Side-chain replacements in a minibinder for a ferritin-like protein

The target is a ferritin-like diiron domain-containing protein from Pseudomonadota.

Target sequence: MSGPTASLKTTQTLNHLKDAYRREAQANMRYLFSARLADAARRPDVANVLRAAADEEKGHALGFLDLLVEFGSETPELVCEQLEDNLKSSIEAELHEFTALYGRYAEVAAQEGFPDIARWFLELAKTGRTHALWLQQCLDGLEKS

Starting binder sequence: GRVWRLEPGRSAAEVALDVVEEIAREFRPRLERLSPERSAKVLAALLQAARKGIERGGMTEDEAVRAFEEAYREHA

Modelled complex:
Amino acid sequence: MSGPTASLKTTQTLNHLKDAYRREAQANMRYLFSARLADAARRPDVANVLRAAADEEKGHALGFLDLLVEFGSETPELVCEQLEDNLKSSIEAELHEFTALYGRYAEVAAQEGFPDIARWFLELAKTGRTHALWLQQCLDGLEKS
Amino acid sequence: GRVWRLEPGRSAAEVALDVVEEIAREFRPRLERLSPERSAKVLAALLQAARKGIERGGMTEDEAVRAFEEAYREHA
Repeated sequence: MSGPTASLKTTQTLNHLKDAYRREAQANMRYLFSARLADAARRPDVANVLRAAADEEKGHALGFLDLLVEFGSETPELVCEQLEDNLKSSIEAELHEFTALYGRYAEVAAQEGFPDIARWFLELAKTGRTHALWLQQCLDGLEKS
Repeated sequence: GRVWRLEPGRSAAEVALDVVEEIAREFRPRLERLSPERSAKVLAALLQAARKGIERGGMTEDEAVRAFEEAYREHA
């Protein structure tokens, strides 16, 4: 196959794969949210369709990550081939989010008159700290073996 | 100054996250000047340095600041 010998680096196809991944991942969450709305509207038939579509969008998104790995795209912010590298990238993202990003978003929300939203961002920062700890412990366990 | 040590019932990673949280707050303006990707790498390097320091008996505030400066120099 020409795929393993062809690089995605600097190609439009790489950009399209990243874009499609992000669109499918976002659609998954939007369909799950819409299913909750359908349940609240007492339409479980609609909710079931939306959850089924969400499951398909999840599968598509994972398929795009498989392609990014297969063709050596070097997109560590999305996926790495090795588990260790994915854990490291995930820890990096959690550290940035809990120390800088969500704290700043909370400050701005409070300044703009949205204290409930500010508290939500602060709670997410606490969750991010917990996730960073769990992932670091997982990474430590891999390195000991 | 502040000293972080390994405590009963807490892992070195757990204590090291306290270091990262406090140091990131102190140096927030410098971290905010970096791209998200570079800021994440500085913080990850600080976490690893703090883990090693705590495993070796603890980390003082001066040591944490030096670890931050080294991580910043490497990744900023």

Nothing here has been measured at the bench: all structures and all changes in binding are computed predictions.

Q: Binder L17, in helix 1, rests against target F98, A132 and L133, while R51, in helix 2, touches target Q136 and forms a salt bridge with D140. What do L17R and R51E do together?

A: Predicted binding is greatly reduced, and the variant has no reliable placement on the target. One replacement puts a charge against a hydrophobic patch and the other sets an acid beside D140, so either could be responsible. The starting design remains the incumbent, the best so far.

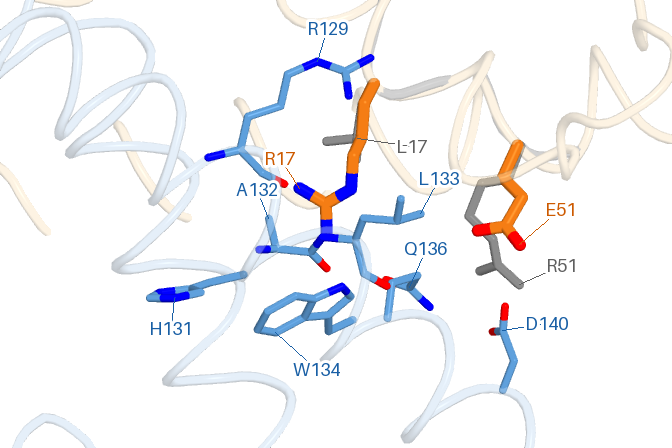
L17R and R51E laid onto the earlier pose near target R129, L133 and D140, with old side chains gray, new ones orange and target residues blue. Only one of the repeated predictions is pictured each time, with dashes for its possible hydrogen bonds; the text follows the consensus of the predictions, so the two can differ.

Q: Binder L47, in helix 2, lies against target L95. What if L47E is paired with L17I, at the leucine facing target F98, A132 and L133?

A: The variant is predicted to bind more weakly and is dropped. Its pose is uncertain, but a carboxylate beside L95 seems a likelier problem than an exchange of similar hydrophobic residues.

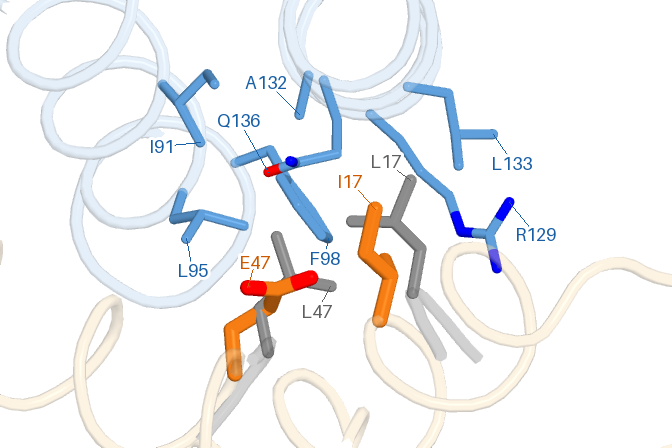
L17I and L47E with target L95, F98 and L133.

Q: Binder E14, in helix 1, touches target L133 and has a backbone hydrogen bond with R129. S39, in helix 2, grazes target H96. How do E14L and S39D fare?

A: They are expected to hurt badly, and neither is kept. With no dependable pose, the cause is unclear, though losing an acid near R129 or adding one near H96 might contribute.

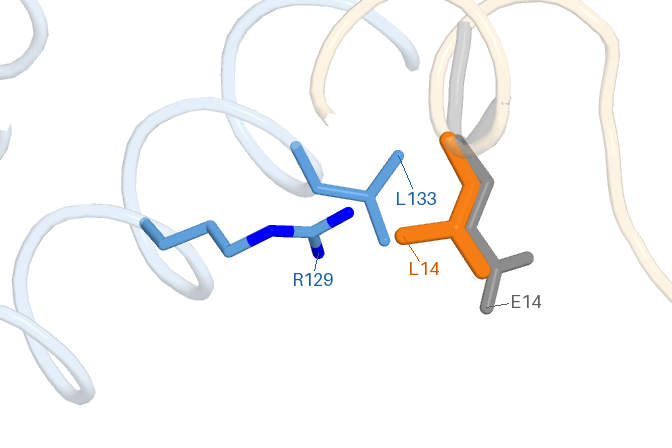
E14L laid onto the earlier pose beside target R129 and L133.

Q: In binder helix 2, L47 touches target L95 and Q48 hydrogen-bonds to target Q136. What follows from L47Y with Q48L?

A: Predicted binding is reduced, the placement is doubtful, and the incumbent stays. Leucine's side chain cannot make the glutamine's hydrogen bond, and tyrosine may be too bulky for position 47.

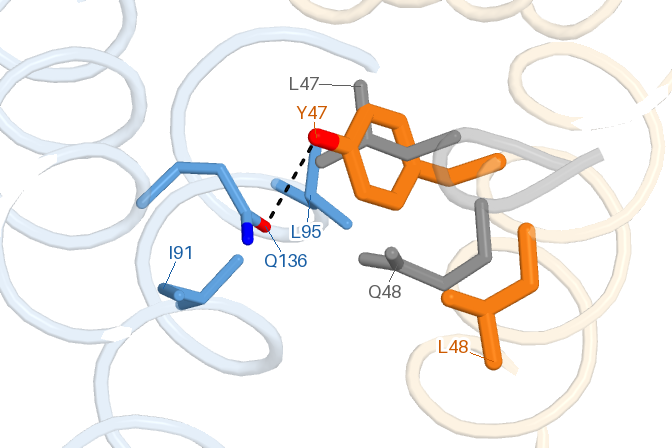
L47Y and Q48L with target I91, L95 and Q136.

Q: Binder R10, in a loop, sits near the like charge of target R129, and R51 meets target Q136 and D140. What is the effect of R10E and R51Y?

A: This pair is expected to hurt and is set aside. E10 finds no lasting partner, while Y51 touches and hydrogen-bonds to D140. Losing the salt bridge there may cost more than relieving the repulsion at position 10 gains.

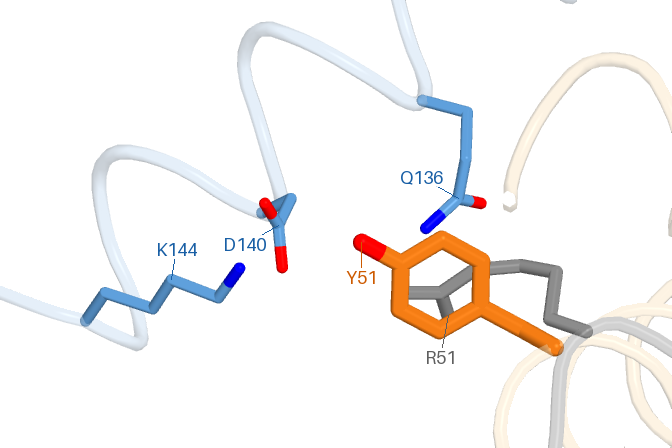
R51Y with target Q136, D140 and K144.

Q: Binder E32, in helix 1, only brushes target R104. What does E32D do?

A: Predicted binding is essentially unchanged, so the incumbent stands. D32 forms a salt bridge with R104, and binder A13, L43 and R51 gain contacts with target Q136, T99 and D140, respectively. A charge pair at the rim may add little because water competes for both partners.

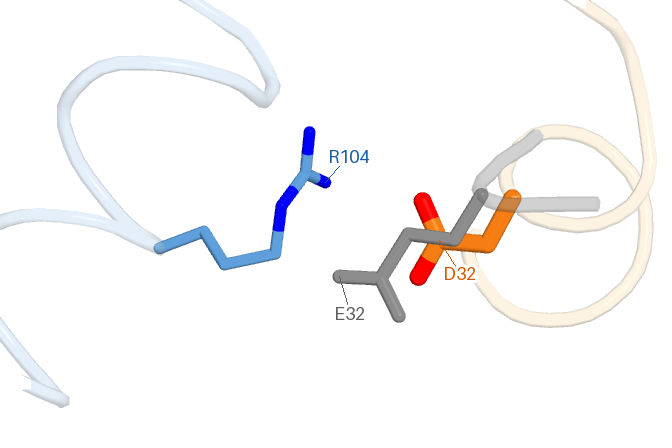
E32D beside target R104.

Q: Binder I23, in helix 1, has no regular target contact, S39 skims target H96, and R51 touches target Q136 and pairs with D140. What about I23M, S39H and R51K?

A: Predicted binding is improved, and the new incumbent carries all three. H39 settles against H96, K51 keeps the arginine's contacts, M23 stays off the target, and binder L43 gains target T99. The fuller contact with H96 is a plausible cause, but no replacement is tested alone.

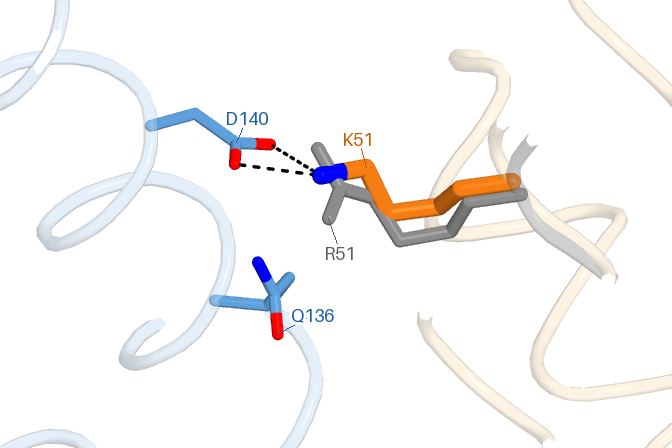
R51K with target Q136 and D140.

Q: Binder L17 sits on target F98, A132 and L133, and P36, in helix 2, lightly touches target H96. What happens with L17I and P36A?

A: Predicted binding stays about the same, and neither is adopted. I17 keeps the leucine's partners and adds R129, while A36 still only grazes H96. The binder loses the hydrogen bond from E14 to R129 and the contact of L43 with T99. Isoleucine seems acceptable here, which points to L47E as the trouble in their earlier pairing.

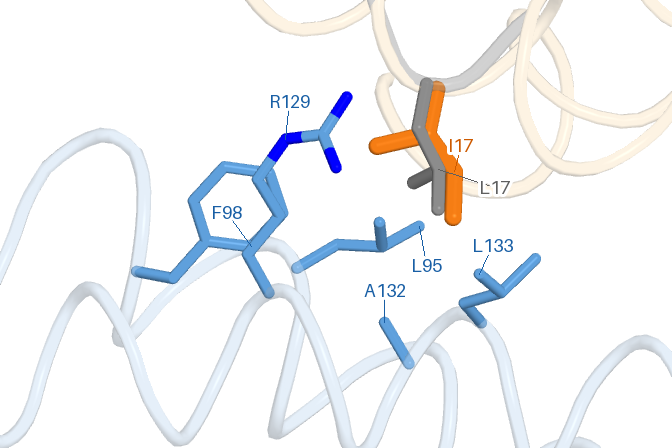
L17I with target F98, R129, A132 and L133.

Q: Binder A13, in helix 1, touches target Q136. How does A13V compare?

A: It is predicted to bind more tightly and becomes the incumbent. V13 reaches target L133 as well as Q136, although binder L43 loses T99 and K51 loses Q136. The gain belongs to this one replacement, probably because valine's extra methyl groups extend the hydrophobic packing around L133.

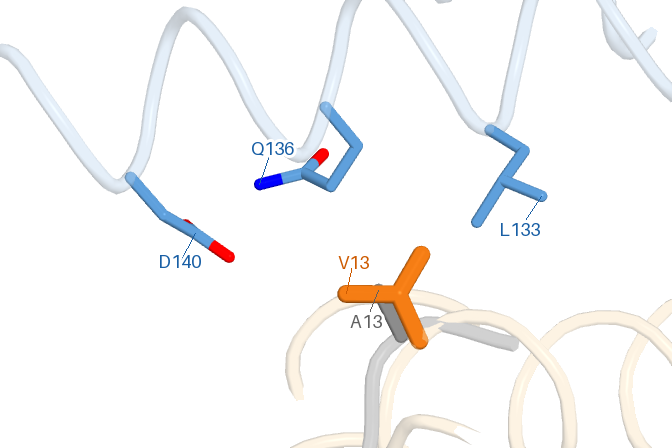
A13V with target L133, Q136 and D140.

Q: Binder A24, in helix 1, rests on target T99, and K51 lies against target D140 in a salt bridge. What comes of A24T and K51N?

A: Predicted binding is reduced, and both are discarded. T24 still touches T99, while N51 offers D140 only a neutral hydrogen bond. As with tyrosine at 51, the missing positive charge is a likely cause, though threonine also suits a helix less well than alanine.

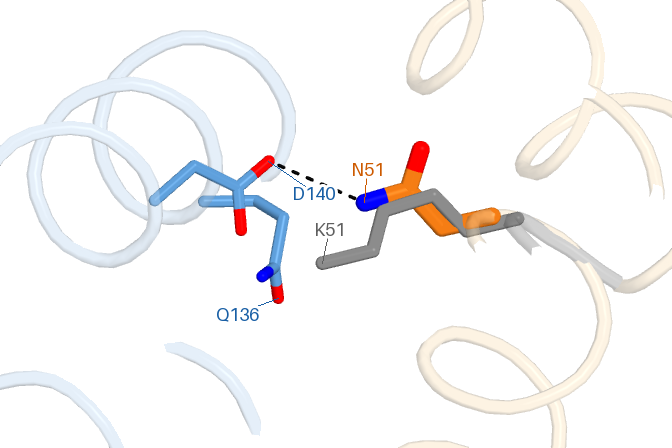
K51N with target Q136 and D140.

Q: Binder L17 contacts target F98, R129 and L133. E21, a helical turn away, touches F98 and forms a salt bridge with R129, and Q48 hydrogen-bonds to target Q136. What do L17R, E21N and Q48F do?

A: The variant is predicted to bind far more weakly, with no trustworthy pose, and the incumbent holds. It puts a positive charge near R129, removes a negative one and gives up the hydrogen-bonding amide at 48. These effects cannot be separated.

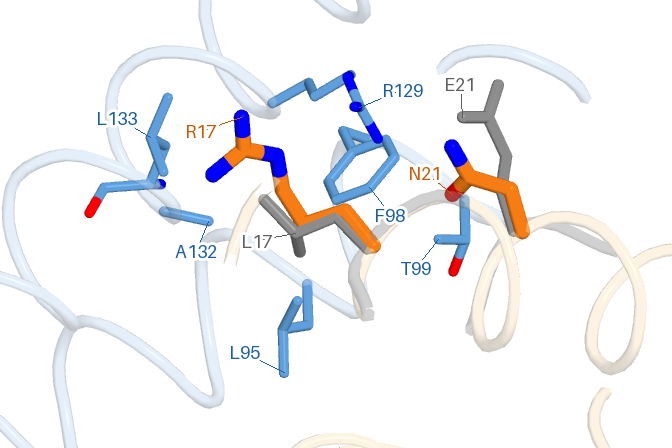
L17R and E21N laid onto the earlier pose near target F98, R129 and L133.

Q: Binder R2, in a loop, makes no consistent target contact, and A40, in helix 2, presses on target E92. What is the result of R2K and A40G?

A: They are expected to help, and both pass into the new incumbent. K2 remains off the target, and G40 only skims E92, L95 and H96. Nearby, binder P36 meets H96, H39 hydrogen-bonds to T99 and L43 regains T99, while L47 leaves L95. Removing the methyl group may let helix 2 seat differently, though a contribution from R2K is not excluded.

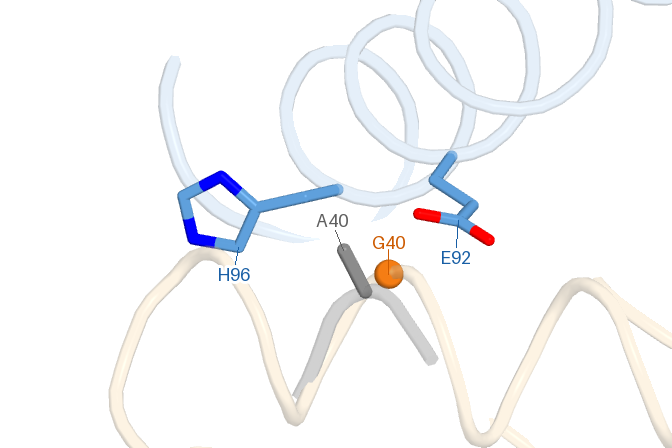
A40G with target E92 and H96.

Q: Binder D18, in helix 1, forms a salt bridge with target R129. What does D18P change?

A: Predicted binding is reduced, so D18 stays. P18 hardly reaches R129, and the backbone hydrogen bonds linking binder E14 and L17 to that arginine disappear. R129 now touches binder E21 more fully and lies away from R10. Proline has neither a charge nor a backbone NH, so both the lost salt bridge and a disturbed helix may matter.

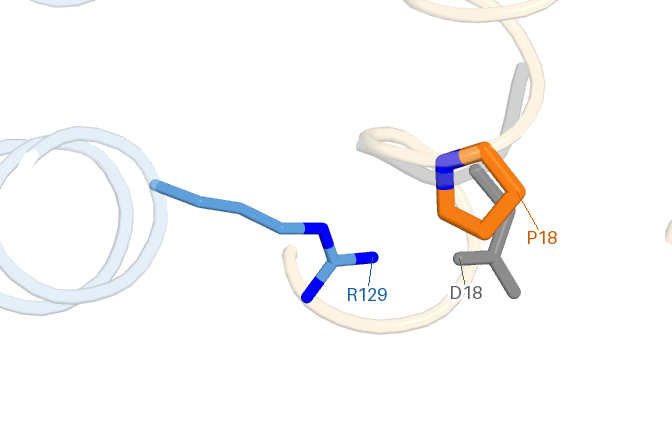
D18P beside target R129.

Q: Binder L17 touches target F98, R129 and L133 and has a backbone hydrogen bond with R129, while L47 now lies on target Q136. How do L17M and L47R perform?

A: Predicted binding is sharply reduced, and the pair is not kept. M17 touches L95, F98 and R129 but loses L133 and the hydrogen bond. R47 hydrogen-bonds to Q136, while the bonds from binder Q48 to Q136 and E14 to R129 vanish. Arginine may displace Q48, and methionine may fit the patch less well.

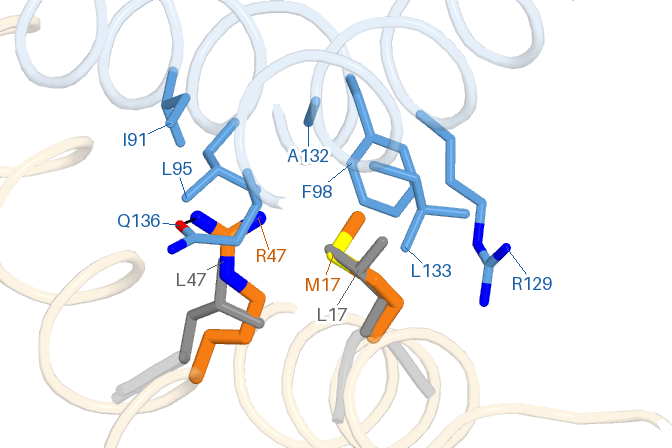
L17M and L47R with target L95, F98, R129, L133 and Q136.

Q: Binder G40 lightly touches target E92, L95 and H96, and H75, in helix 3, has no persistent target contact. What about G40A with H75Y?

A: The variant is predicted to bind more weakly and is left behind. Y75 stays off the target. A40 presses on E92 again and binder L47 returns to L95, but H39 loses its hydrogen bond to T99. This partial reversal supports a preference for glycine, although each comparison includes a second replacement.

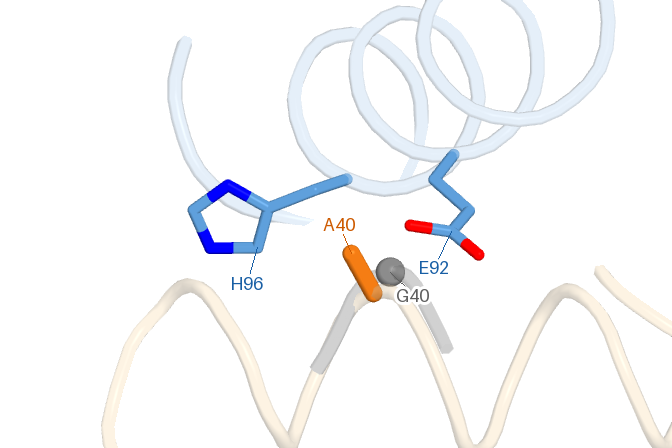
G40A with target E92 and H96.

Q: Binder L17 nestles against target F98, R129 and L133. What does L17Q do alone?

A: It is expected to hurt a great deal, so leucine stays. Q17 touches L133 and hydrogen-bonds to the target backbone at R129 and L133, but it loses F98, and binder H39 loses its bond to T99. Polar bonds apparently cannot make up for hydrophobic packing here.

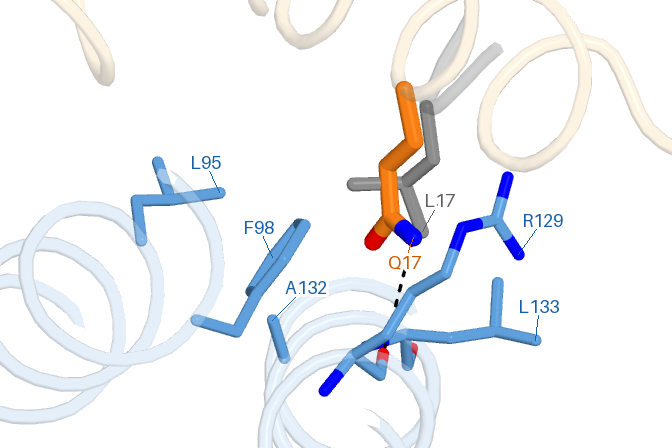
L17Q with target F98, R129 and L133.

Q: Binder L17 contacts target F98, R129 and L133, E21 touches F98 and pairs with R129, and H39 meets target H96 and T99. What follows from L17A, E21M and H39D?

A: Predicted binding is greatly reduced, and none is retained. A17 scarcely reaches R129 and L133. M21 touches F98 and T99 but forms no salt bridge, and D39 hydrogen-bonds to H96 in place of T99. Binder R28 also loses its salt bridge with target E107. Shrinking position 17 probably leaves a gap, but all three may contribute.

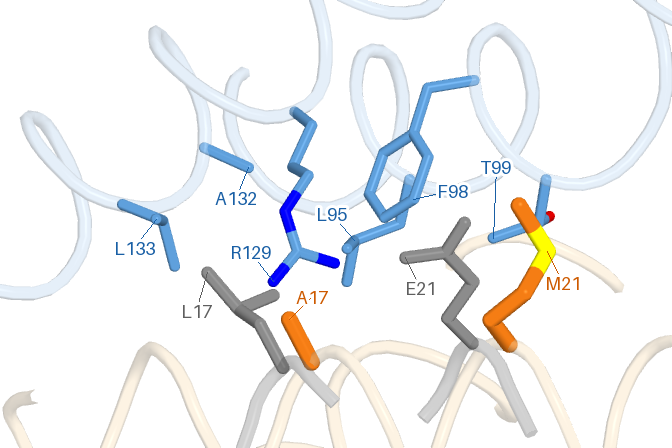
L17A and E21M with target F98, T99, R129 and L133.

The best design overall carries R2K, A13V, I23M, S39H, A40G and R51K. It is predicted to bind far more tightly than the starting design, with a confidently modelled interface.

Final binder sequence: GKVWRLEPGRSAVEVALDVVEEMAREFRPRLERLSPERHGKVLAALLQAAKKGIERGGMTEDEAVRAFEEAYREHA

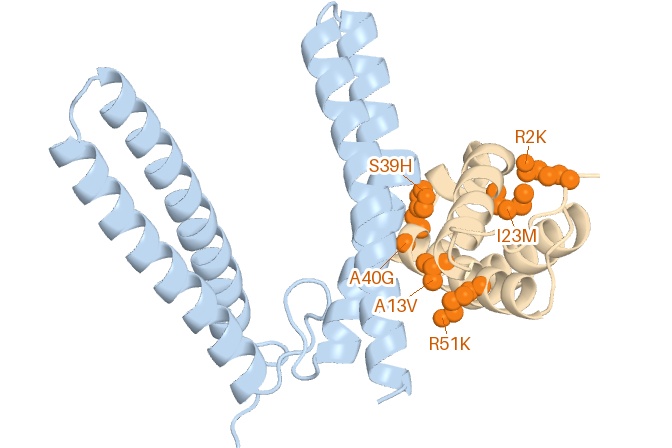
The whole final complex, with the target pale blue, the binder pale orange and side chains that differ from the start as orange spheres.

The predictions favor hydrophobic cover from binder helix 1 over target F98 and L133: leucine or isoleucine at 17, with valine at 13. Around it, they favor keeping the binder's acidic E14, D18 and E21 near target R129. Binder A24 on target T99 and R28 paired with E107 extend this face.

In binder helix 2, the predictions favor histidine at 39 for target H96 and T99, glycine at 40, leucine at 47, glutamine at 48 for Q136, and a positive side chain at 51 for D140. Most of these preferences come from combined replacements and are less certain. K41 on target E92 and L43 on L95 and T99 also take part, but are untested.

The predictions argue most clearly against glutamine at binder position 17 and proline at 18. More tentatively, they disfavor charged or tiny residues at 17, aspartate at 39, charged or bulky residues at 47, and loss of the positive charge at 51.